The target is a type II toxin-antitoxin system death-on-curing family toxin from Brevibacterium.

Target sequence: MTIVYLGVEDVIRIHDSEERSGVRDRGILESAVEAPKGGFGGQEYYESLIEKAAALMRGLAQGHPFVDGNKRCAWLSAIVFLQLNDVSIVADQKIAAEFVEITVVKNRGSIAEIAGFLNRHQVLS

Starting antibody Fv, numbered sequentially along each chain: VH: QVQLQESGAEVMKPGASVKISCKATGYNSRSLGAEWMKQRPGGGLEYIGEILPVLGKAYYNEKFKGKATFTADTSSNTAYMQLSSLTSEDSAVYYCARRVSNDEYWGQGTTLTVSS VL: DIELTQSPATLSVTPGDSVSLSCRASQSVYNRLHWYQQKSHEPPRLLIKYVSISQSGIPSRFSGSGSGTDFTLSINSVETEDFGMYFCGQHYSGTGTFGGGTKLEIK

Folding the sequences together gives this model.
């Protein structure tokens, strides 16, 4: 019932596992990390785990908080968030990379589009 | 409150192997992974490496490659470090550390004594 | 390997004094520099992460500053509970080092 959220330092550790570049904009990073909890008037914008993961992915991929490796970090952070909450995503590495690069970043993908992709790749655990 | 419990002290003979555990308990104690450190009397802290189970990755300080092997059981929230081919140089206190909700927690330490 | 050099090795002070501890890296660690406290017979604990970000529950008298290769931990108005060892450390995916430590002791 209680959701395990990633913190800023968790996302940095995920990024560092793949890329040696640093944080370009810490404010953007903080905003992206907090996006899954976003809301107004006691109502959360993103009610499902999948929608929360999509918000995290979008914030990191579109916000570009790191010098390099933002797309890879965005994907991995969303997957780690879901896995820590017992939701497993399995996607071909090249398909996932193209999705983030094209749909999420170049085409400025919406939460609904990202959540749809994650839903289609969810596996029973 | 998050607590990290390491396995108890070990006295081992040279050439043996030992497996040290680090179990996290408490509210929202799941974490990305675990880091391992060594501290000998009079020496400083040494970083052994880390395991990131969800990412399927383990990273070792070059000094400890071949000496330490990391595993994890995510269902029990437990990380493990095996030390092989023990020598007296391996006698030390071994710490695990885990980051939970932006805060870092350290285990109580596992004292390993390797003597003939 | 990146060497972290801490100075001074020992710092003798009276409670109420303000002090600064130095950590110098042999090459840039960017902002991946952390400070730890270790009291006798206790495990280390994280005080300051990423140069200047406090761990939850750390008193505000502890602060960190610096960049690149030169870093400082400041303790404003030392309290009796602050005596012990202080380490700086940098960790990067299996590549990591700690400084040799600064002992903060009562004068």
């Amino acid at each position: 019932m209680t959701i395990v959220y990633l913190g800023v330092e968790d996302v940095i550790r995920i990024h560092d596992s793949e890329e040696r570049s640093g944080v370009r904009d810490r404010g953007i990073l903080e905003s992206a990390v907090e996006a899954p909890k976003g809301g107004f008037g006691g109502q959360e914008y993103y009610e499902s785990l999948i929608e929360k993961a999509a918000a995290l992915m979008r914030g990191l991929a579109q916000g570009h908080p790191f010098v390099d490796g933002n797309k890879r970090c965005a994907w991995l952070s969303a997957i780690v968030f879901l896995q820590l909450n017992d939701v497993s995503i399995v996607a071909d590495q090249k398909i996932a990379a193209e999705f983030v690069e094209i749909t999420v970043v170049k085409n400025r993908g919406s939460i609904a589009e990202i959540a749809g992709f994650l839903n289609r790749h969810q596996v029973l655990s | 409150q998050v607590q990290l419990q390491e396995s108890g002290a070990e006295v081992m003979k040279p050439g043996a192997s030992v497996k040290i555990s680090c179990k996290a308990t408490g509210y929202n104690s799941r974490s990305l992974g675990a880091e391992w450190m060594k501290q000998r009397p009079g020496g400083g802290l040494e970083y052994i490496g880390e395991i990131l189970p969800v990412l399927g990755k383990a990273y070792y300080n070059e000094k400890f490659k071949g000496k330490a092997t990391f595993t994890a059981d995510t269902s029990s929230n437990t990380a493990y470090m095996q030390l092989s081919s023990l020598t007296s140089e391996d006698s030390a206190v071994y710490y695990c550390a885990r980051r939970v909700s932006n805060d870092e927690y350290w285990g109580q330490g596992t004292t390993l004594t390797v003597s003939s | 390997d990146i060497e972290l050099t801490q100075s001074p090795a020992t710092l003798s002070v009276t409670p109420g004094d303000s002090v600064s501890l130095s950590c110098r890296a042999s090459q840039s660690v960017y902002n991946r520099l952390h400070w730890y406290q270790q009291k006798s017979h206790e495990p280390p604990r994280l005080l300051i992460k990423y140069v200047s970000i406090s761990q939850s529950g750390i008193p505000s008298r502890f602060s960190g500053s610096g960049s690149g290769t030169d870093f400082t931990l400041s303790i404003n108005s030392v309290e009796t509970e602050d005596f012990g060892m202080y380490f700086c450390g940098q960790h990067y995916s299996g590549t990591g080092t700690f400084g040799g430590g600064t002992k903060l002791e009562i004068k």

All structures and binding outcomes here are computed predictions, not measurements.

## Mutant 1: VH 28 and 52

If VH takes N to D at position 28 and L to Y at position 52, the starting design, our template, is predicted to remain the better binder by far. N28 only grazes target T2, I3 and V4, and L52 sits loosely beside target R13 and S17. The mutant cannot be placed reliably on the target, so there are no new contacts to tell us whether the added charge or the bigger ring is responsible.

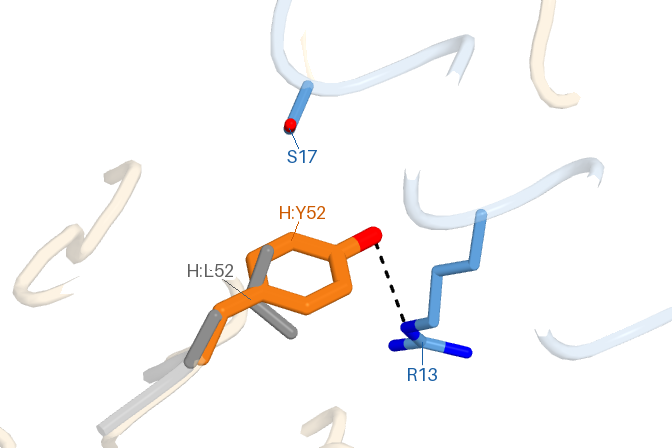
VH L to Y at position 52, with the old side chain in gray, the new one in orange, and target R13 and S17 in blue. Here and below, any dashes link polar atoms that lie close in one sampled model; the discussion ignores those that don't recur across predictions.

## Mutant 2: VH 99 and VL 49

Mutate R to Y at VH position 99 and K to R at VL position 49, and predicted binding is greatly diminished. In the template, both residues lean on target E9. K49 forms a salt bridge with it, while R99 lies near the similarly charged target R13. Removing that repulsion sounds helpful, but this mutant also lacks a trustworthy pose, and neither mutation can be blamed alone.

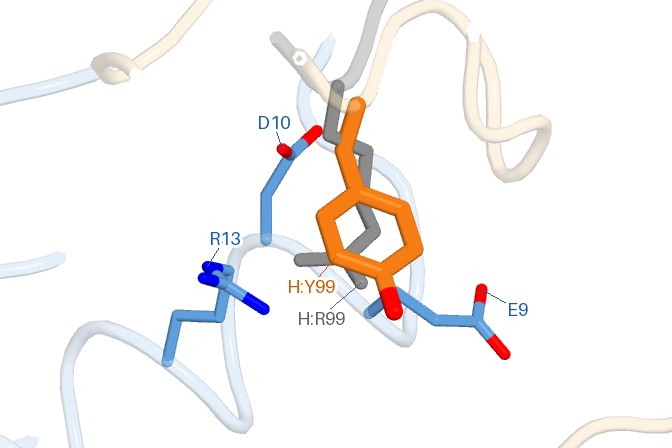
VH R to Y at position 99, with target E9, D10 and R13.

## Mutant 3: VH 32

Introduced into the template, L to I at VH position 32 produces a gain in predicted binding. Leucine rests against target R13, I14 and V80, whereas isoleucine keeps R13 and V80 and trades I14 for D10. The two are equal in size and similarly hydrophobic, so branching closer to the backbone probably fits this surface better. I32 joins the template.

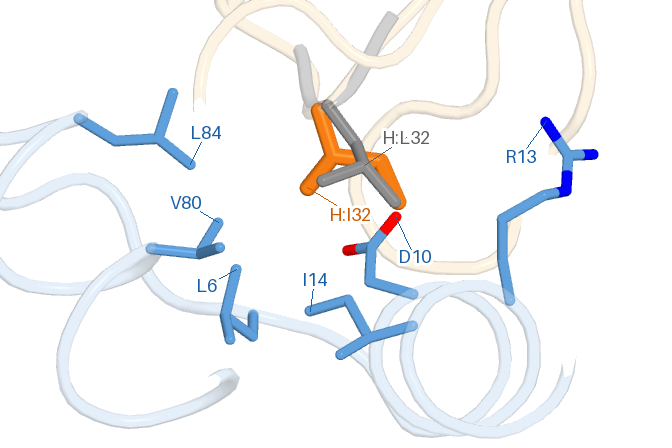
VH L to I at position 32, with target residues including D10, R13, I14 and V80.

## Mutant 4: VH 55

Should L to P be made at VH position 55, recognition of the target is expected to deteriorate sharply. L55 covers a hydrophobic patch formed by target I14, L76 and V80. Proline makes no lasting contact, and VH Y27 also stops packing against target T2. Proline likely lacks the reach for this patch and may distort CDR-H2 as well. L55 stays.

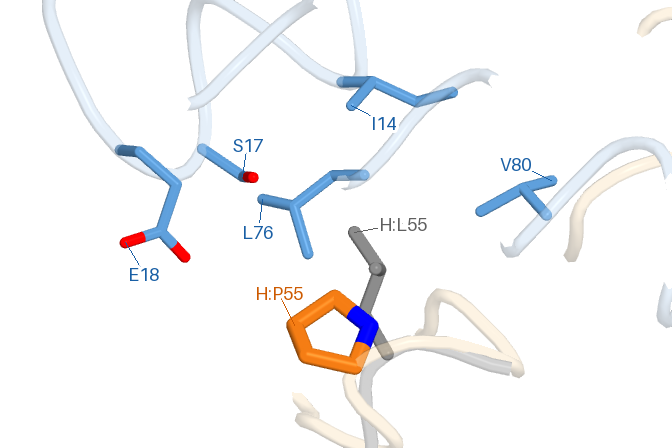
VH L to P at position 55, with target I14, S17, E18, L76 and V80.

## Mutant 5: VH 30 and 99

Honestly, the VH mutant with R to Q at position 30 and R to K at position 99 looks like a big step backward in the prediction. Q30 still touches target V4, but gives up arginine's salt bridge to D86 and hydrogen bond to the L84 backbone. K99 behaves like R99, touching target E9 and leaving a positive charge near R13. VH I32 and L55 also lose hold of target V80 and L76, respectively. I suspect the polar losses at position 30, though the pair cannot prove it. Neither mutation is kept.

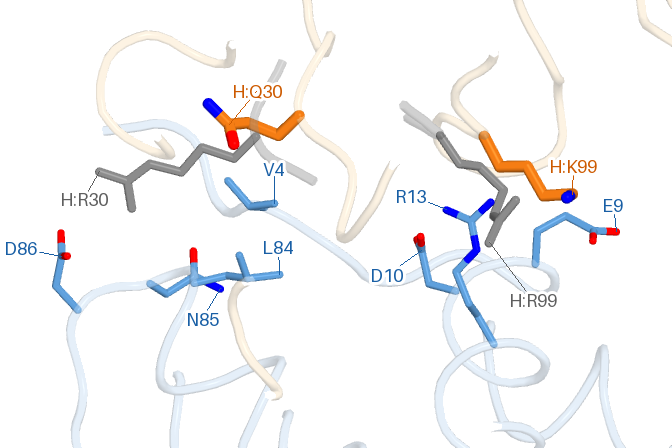
VH R to Q at position 30 and R to K at position 99, with target residues including V4, E9, R13, L84 and D86.

## Mutant 6: VH 33 and 99

Take G to A at position 33 and R to S at position 99, both in VH. Predicted verdict: a gain. Where glycine has no stable contact, alanine's methyl group meets target R13. Serine only brushes target D10 and R13, giving up the packing on E9 but removing the positive charge beside R13. Elsewhere, VH I32 picks up target I14, and VL Y30 settles against target R20 and S21. Better packing and less repulsion around R13 could both contribute, and both mutations enter the template.

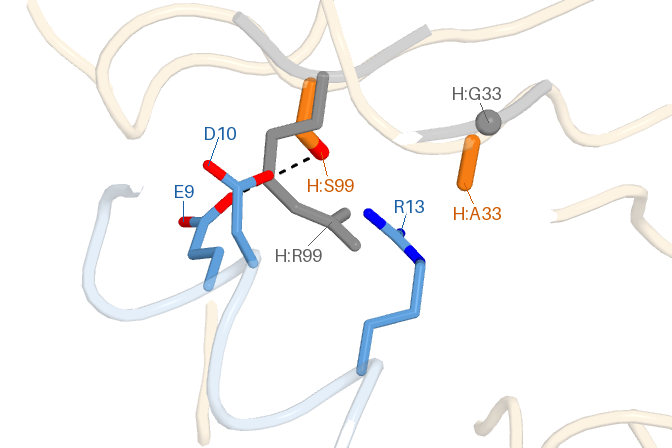
VH G to A at position 33 and R to S at position 99, with target E9, D10 and R13.

## Mutant 7: VH 59

If Y to Q at VH position 59 goes ahead, the template is predicted to be roughly matched as a binder. Tyrosine lies against target S17 and hydrogen bonds to its backbone, while glutamine hardly reaches it. VH K57 takes over both interactions, which may explain why the change costs so little, even with some VL contacts to target E19 and R20 gone. The template keeps Y59.

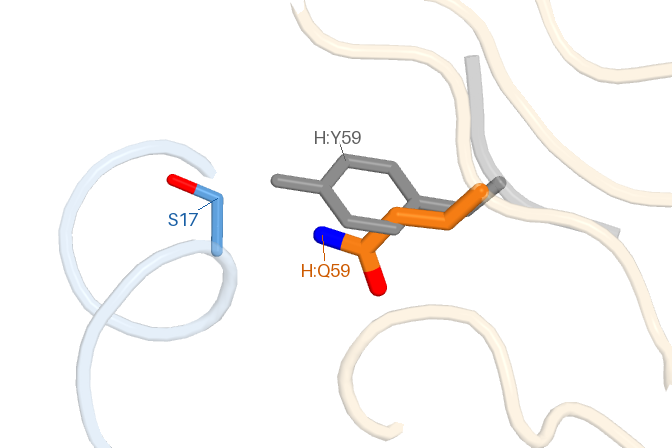
VH Y to Q at position 59, with target S17.

## Mutant 8: VH 30 and VL 32

With R to M at VH position 30 and R to K at VL position 32, modelled binding is much diminished. M30 packs against target V4 and L84, which R30 only skims in the current template. K32 keeps the salt bridge to target D16 but loses the hydrogen bond to the S21 backbone. Nearby, VL Y30 comes away from target R20 and S21, and VL Y92 from D16. Arginine's broad guanidinium group may organize this region in a way lysine cannot, although M30 could share the blame. The template is unchanged.

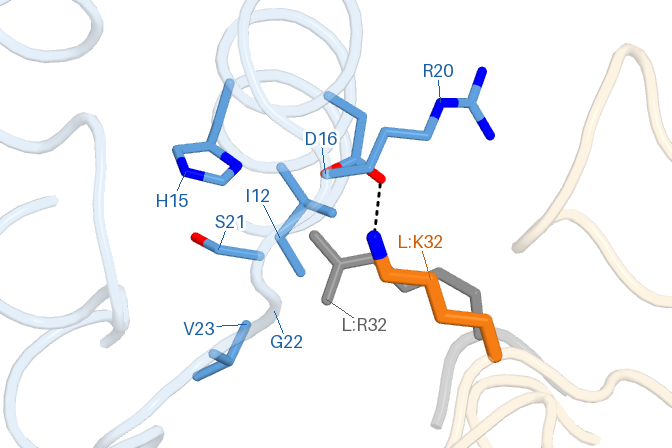
VL R to K at position 32, with target residues including D16, R20 and S21.

## Mutant 9: VH 35 and 59

Introduced together into VH, E to I at position 35 and Y to Q at position 59 produce a loss in predicted binding. E35 forms a salt bridge with target R13, which isoleucine scarcely touches. Q59 gives up target S17 for a glancing contact with R20. Since Q59 alone is about neutral on this template, the missing salt bridge is the likelier cause. Both mutations are dropped.

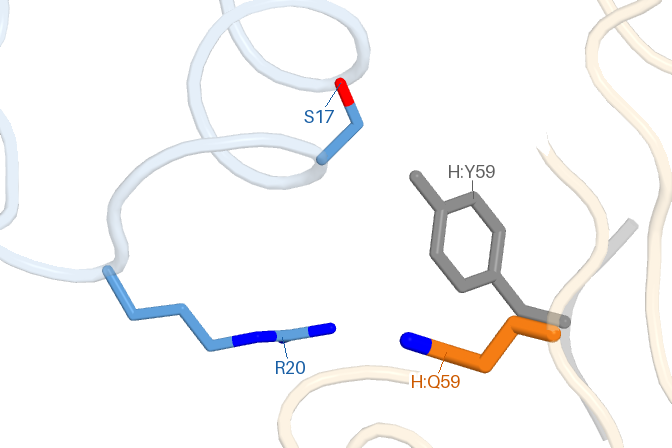
VH Y to Q at position 59, with target S17 and R20.

## Mutant 10: VL 32 and 90

Should VL receive R to L at position 32 and Q to Y at position 90, predicted recognition will deteriorate badly. Leucine cannot replace arginine's bonds to target D16 and the S21 backbone, and Y90 loses glutamine's faint contact with target R20. Neither new residue engages the target consistently, and VH E35 ends up near the similarly charged target E9. Losing R32 is a plausible cause, though the bulk of Y90 may matter too. The template stands.

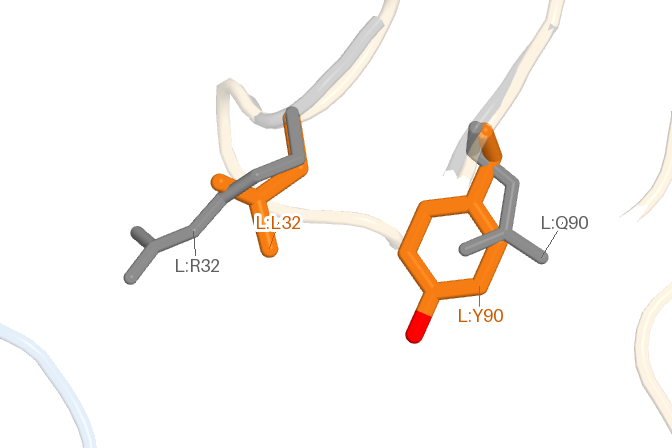
VL R to L at position 32 and Q to Y at position 90, with the old binder overlaid on the new pose and no target residue near enough to draw.

## Mutant 11: VL 32

Honestly, R to H at VL position 32 looks like a long step backward for predicted binding. Histidine is shorter and mostly uncharged, and it holds neither target D16 nor the S21 backbone. The binder shifts, with VL Y30 losing its packing on target R20 and S21, and VL Y92 on D16. As a lone mutation, this is the cleanest evidence that R32 anchors this side of the interface, and R32 stays.

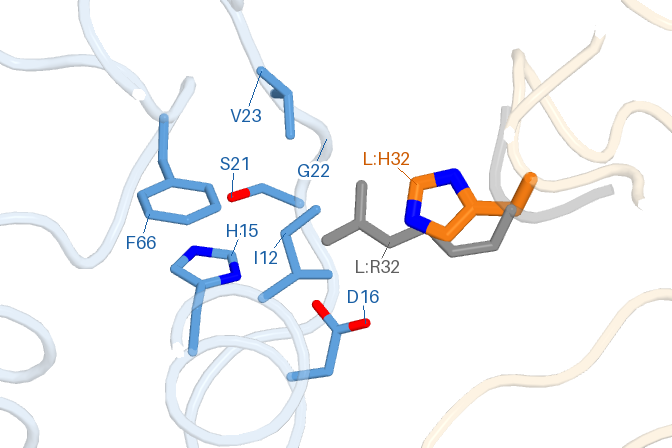
VL R to H at position 32, with target residues including I12, H15, D16 and S21.

## Mutant 12: VL 30 and 95

Take Y to Q at position 30 and T to S at position 95, both in VL. Predicted verdict: about neutral. Q30 loses tyrosine's contact with target R20, keeps S21 and G22, and adds a hydrogen bond to the G22 backbone. Position 95 has no persistent contact either way. VH L52, L55 and K57 gain contacts while VL Y92 loses some, so the changes seem to cancel. Neither mutation is adopted here.

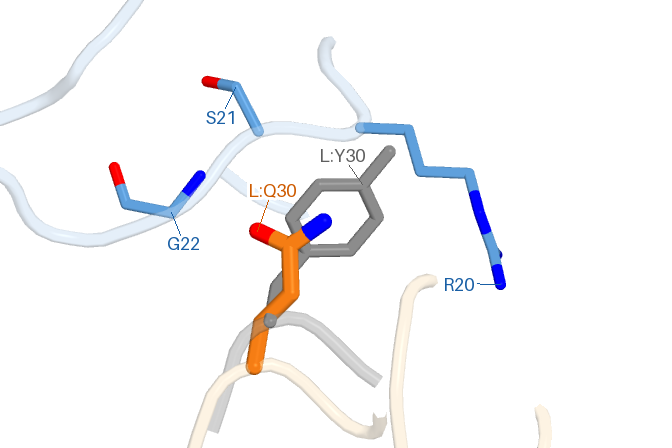
VL Y to Q at position 30, with target R20, S21 and G22.

## Mutant 13: VH 54, VL 30 and VL 92

If V to L at VH position 54 goes ahead along with Y to Q at VL positions 30 and 92, the template is predicted to be outperformed. The longer L54 keeps target Q83 and moves from V80 to L84. The VL contacts actually thin out. Q30 only skims target R20 to G22, and Q92 keeps D16 and the E19 backbone hydrogen bond but lets go of R20.

Meanwhile, VH R30 gains packing on target L84, VH L52 on R13, and VH K57 hydrogen bonds to the S17 backbone. A better seated VH may outweigh the VL losses, but no single mutation can take the credit. All three are carried forward.

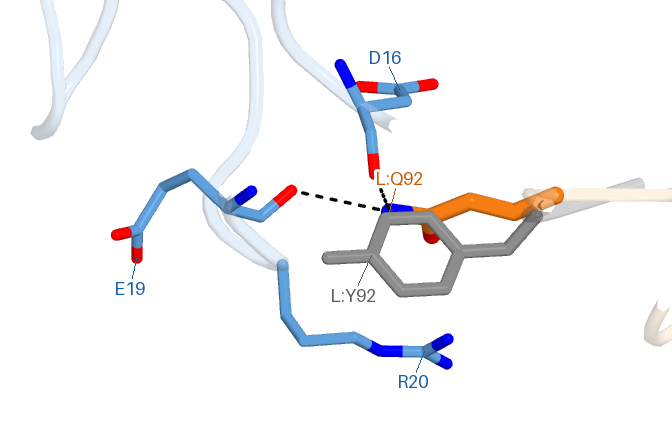
VL Y to Q at position 92, with target D16, E19 and R20.

## Mutant 14: VH 59 and 102

Mutate Y to F at VH position 59 and N to D at VH position 102, and predicted binding is enhanced. F59 still rests on target S17, without the hydroxyl's hydrogen bond. D102 keeps asparagine's contact with target G7 and hydrogen bond to the V8 backbone, then adds packing on V8 and a hydrogen bond to the E9 backbone.

Target V8 and E9 begin a helix, where exposed backbone NH groups suit a carboxylate. That may outweigh the nearby negative charges of target E9 and D10, though D102 is not tested apart from F59. Both are kept.

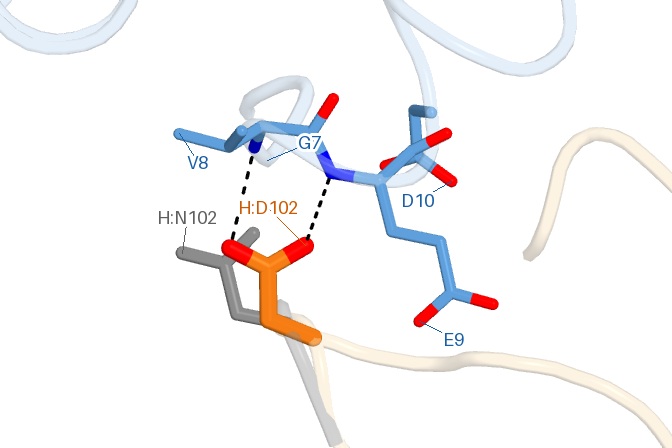
VH N to D at position 102, with target G7, V8, E9 and D10.

## What the predictions favor

Mutant 14 is the best design overall and is predicted to bind far better than the starting Fv.

Its sequence: VH: QVQLQESGAEVMKPGASVKISCKATGYNSRSIAAEWMKQRPGGGLEYIGEILPLLGKAFYNEKFKGKATFTADTSSNTAYMQLSSLTSEDSAVYYCARSVSDDEYWGQGTTLTVSS VL: DIELTQSPATLSVTPGDSVSLSCRASQSVQNRLHWYQQKSHEPPRLLIKYVSISQSGIPSRFSGSGSGTDFTLSINSVETEDFGMYFCGQHQSGTGTFGGGTKLEIK

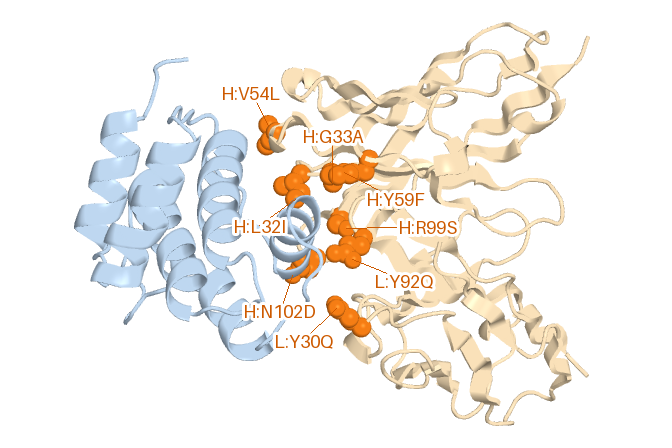
The whole final complex, with the target in pale blue, the binder in pale orange, and side chains that differ from the start as orange spheres.

Around target R13, the predictions favor acidic partners at VH E35 and E50, with packing from VH I32, A33 and L52. The small, neutral VH S99, which arrives together with A33, avoids repelling R13 and ends up hydrogen bonded to target E9.

The hydrophobic surface of target I14, L76, V80 and L84 suits aliphatic side chains, supplied by VH I32, L54 and L55. At the start of the target helix at V8, the favored design offers a hydrogen bond acceptor, VH D102.

The target's acidic D16, E18 and D86 pair with VL R32, VH K57 and VH R30, respectively. Of these, R32 has the strongest support, since every mutant replacing it fares far worse. There is more freedom at VH 59 and VL 30, where tyrosine is dispensable.

The predictions argue against replacing VL R32 or putting proline at VH 55. Less conclusively, because the evidence comes from paired mutations, they also argue against removing VH E35 or R30, or keeping a positive charge at VH 99 beside target R13.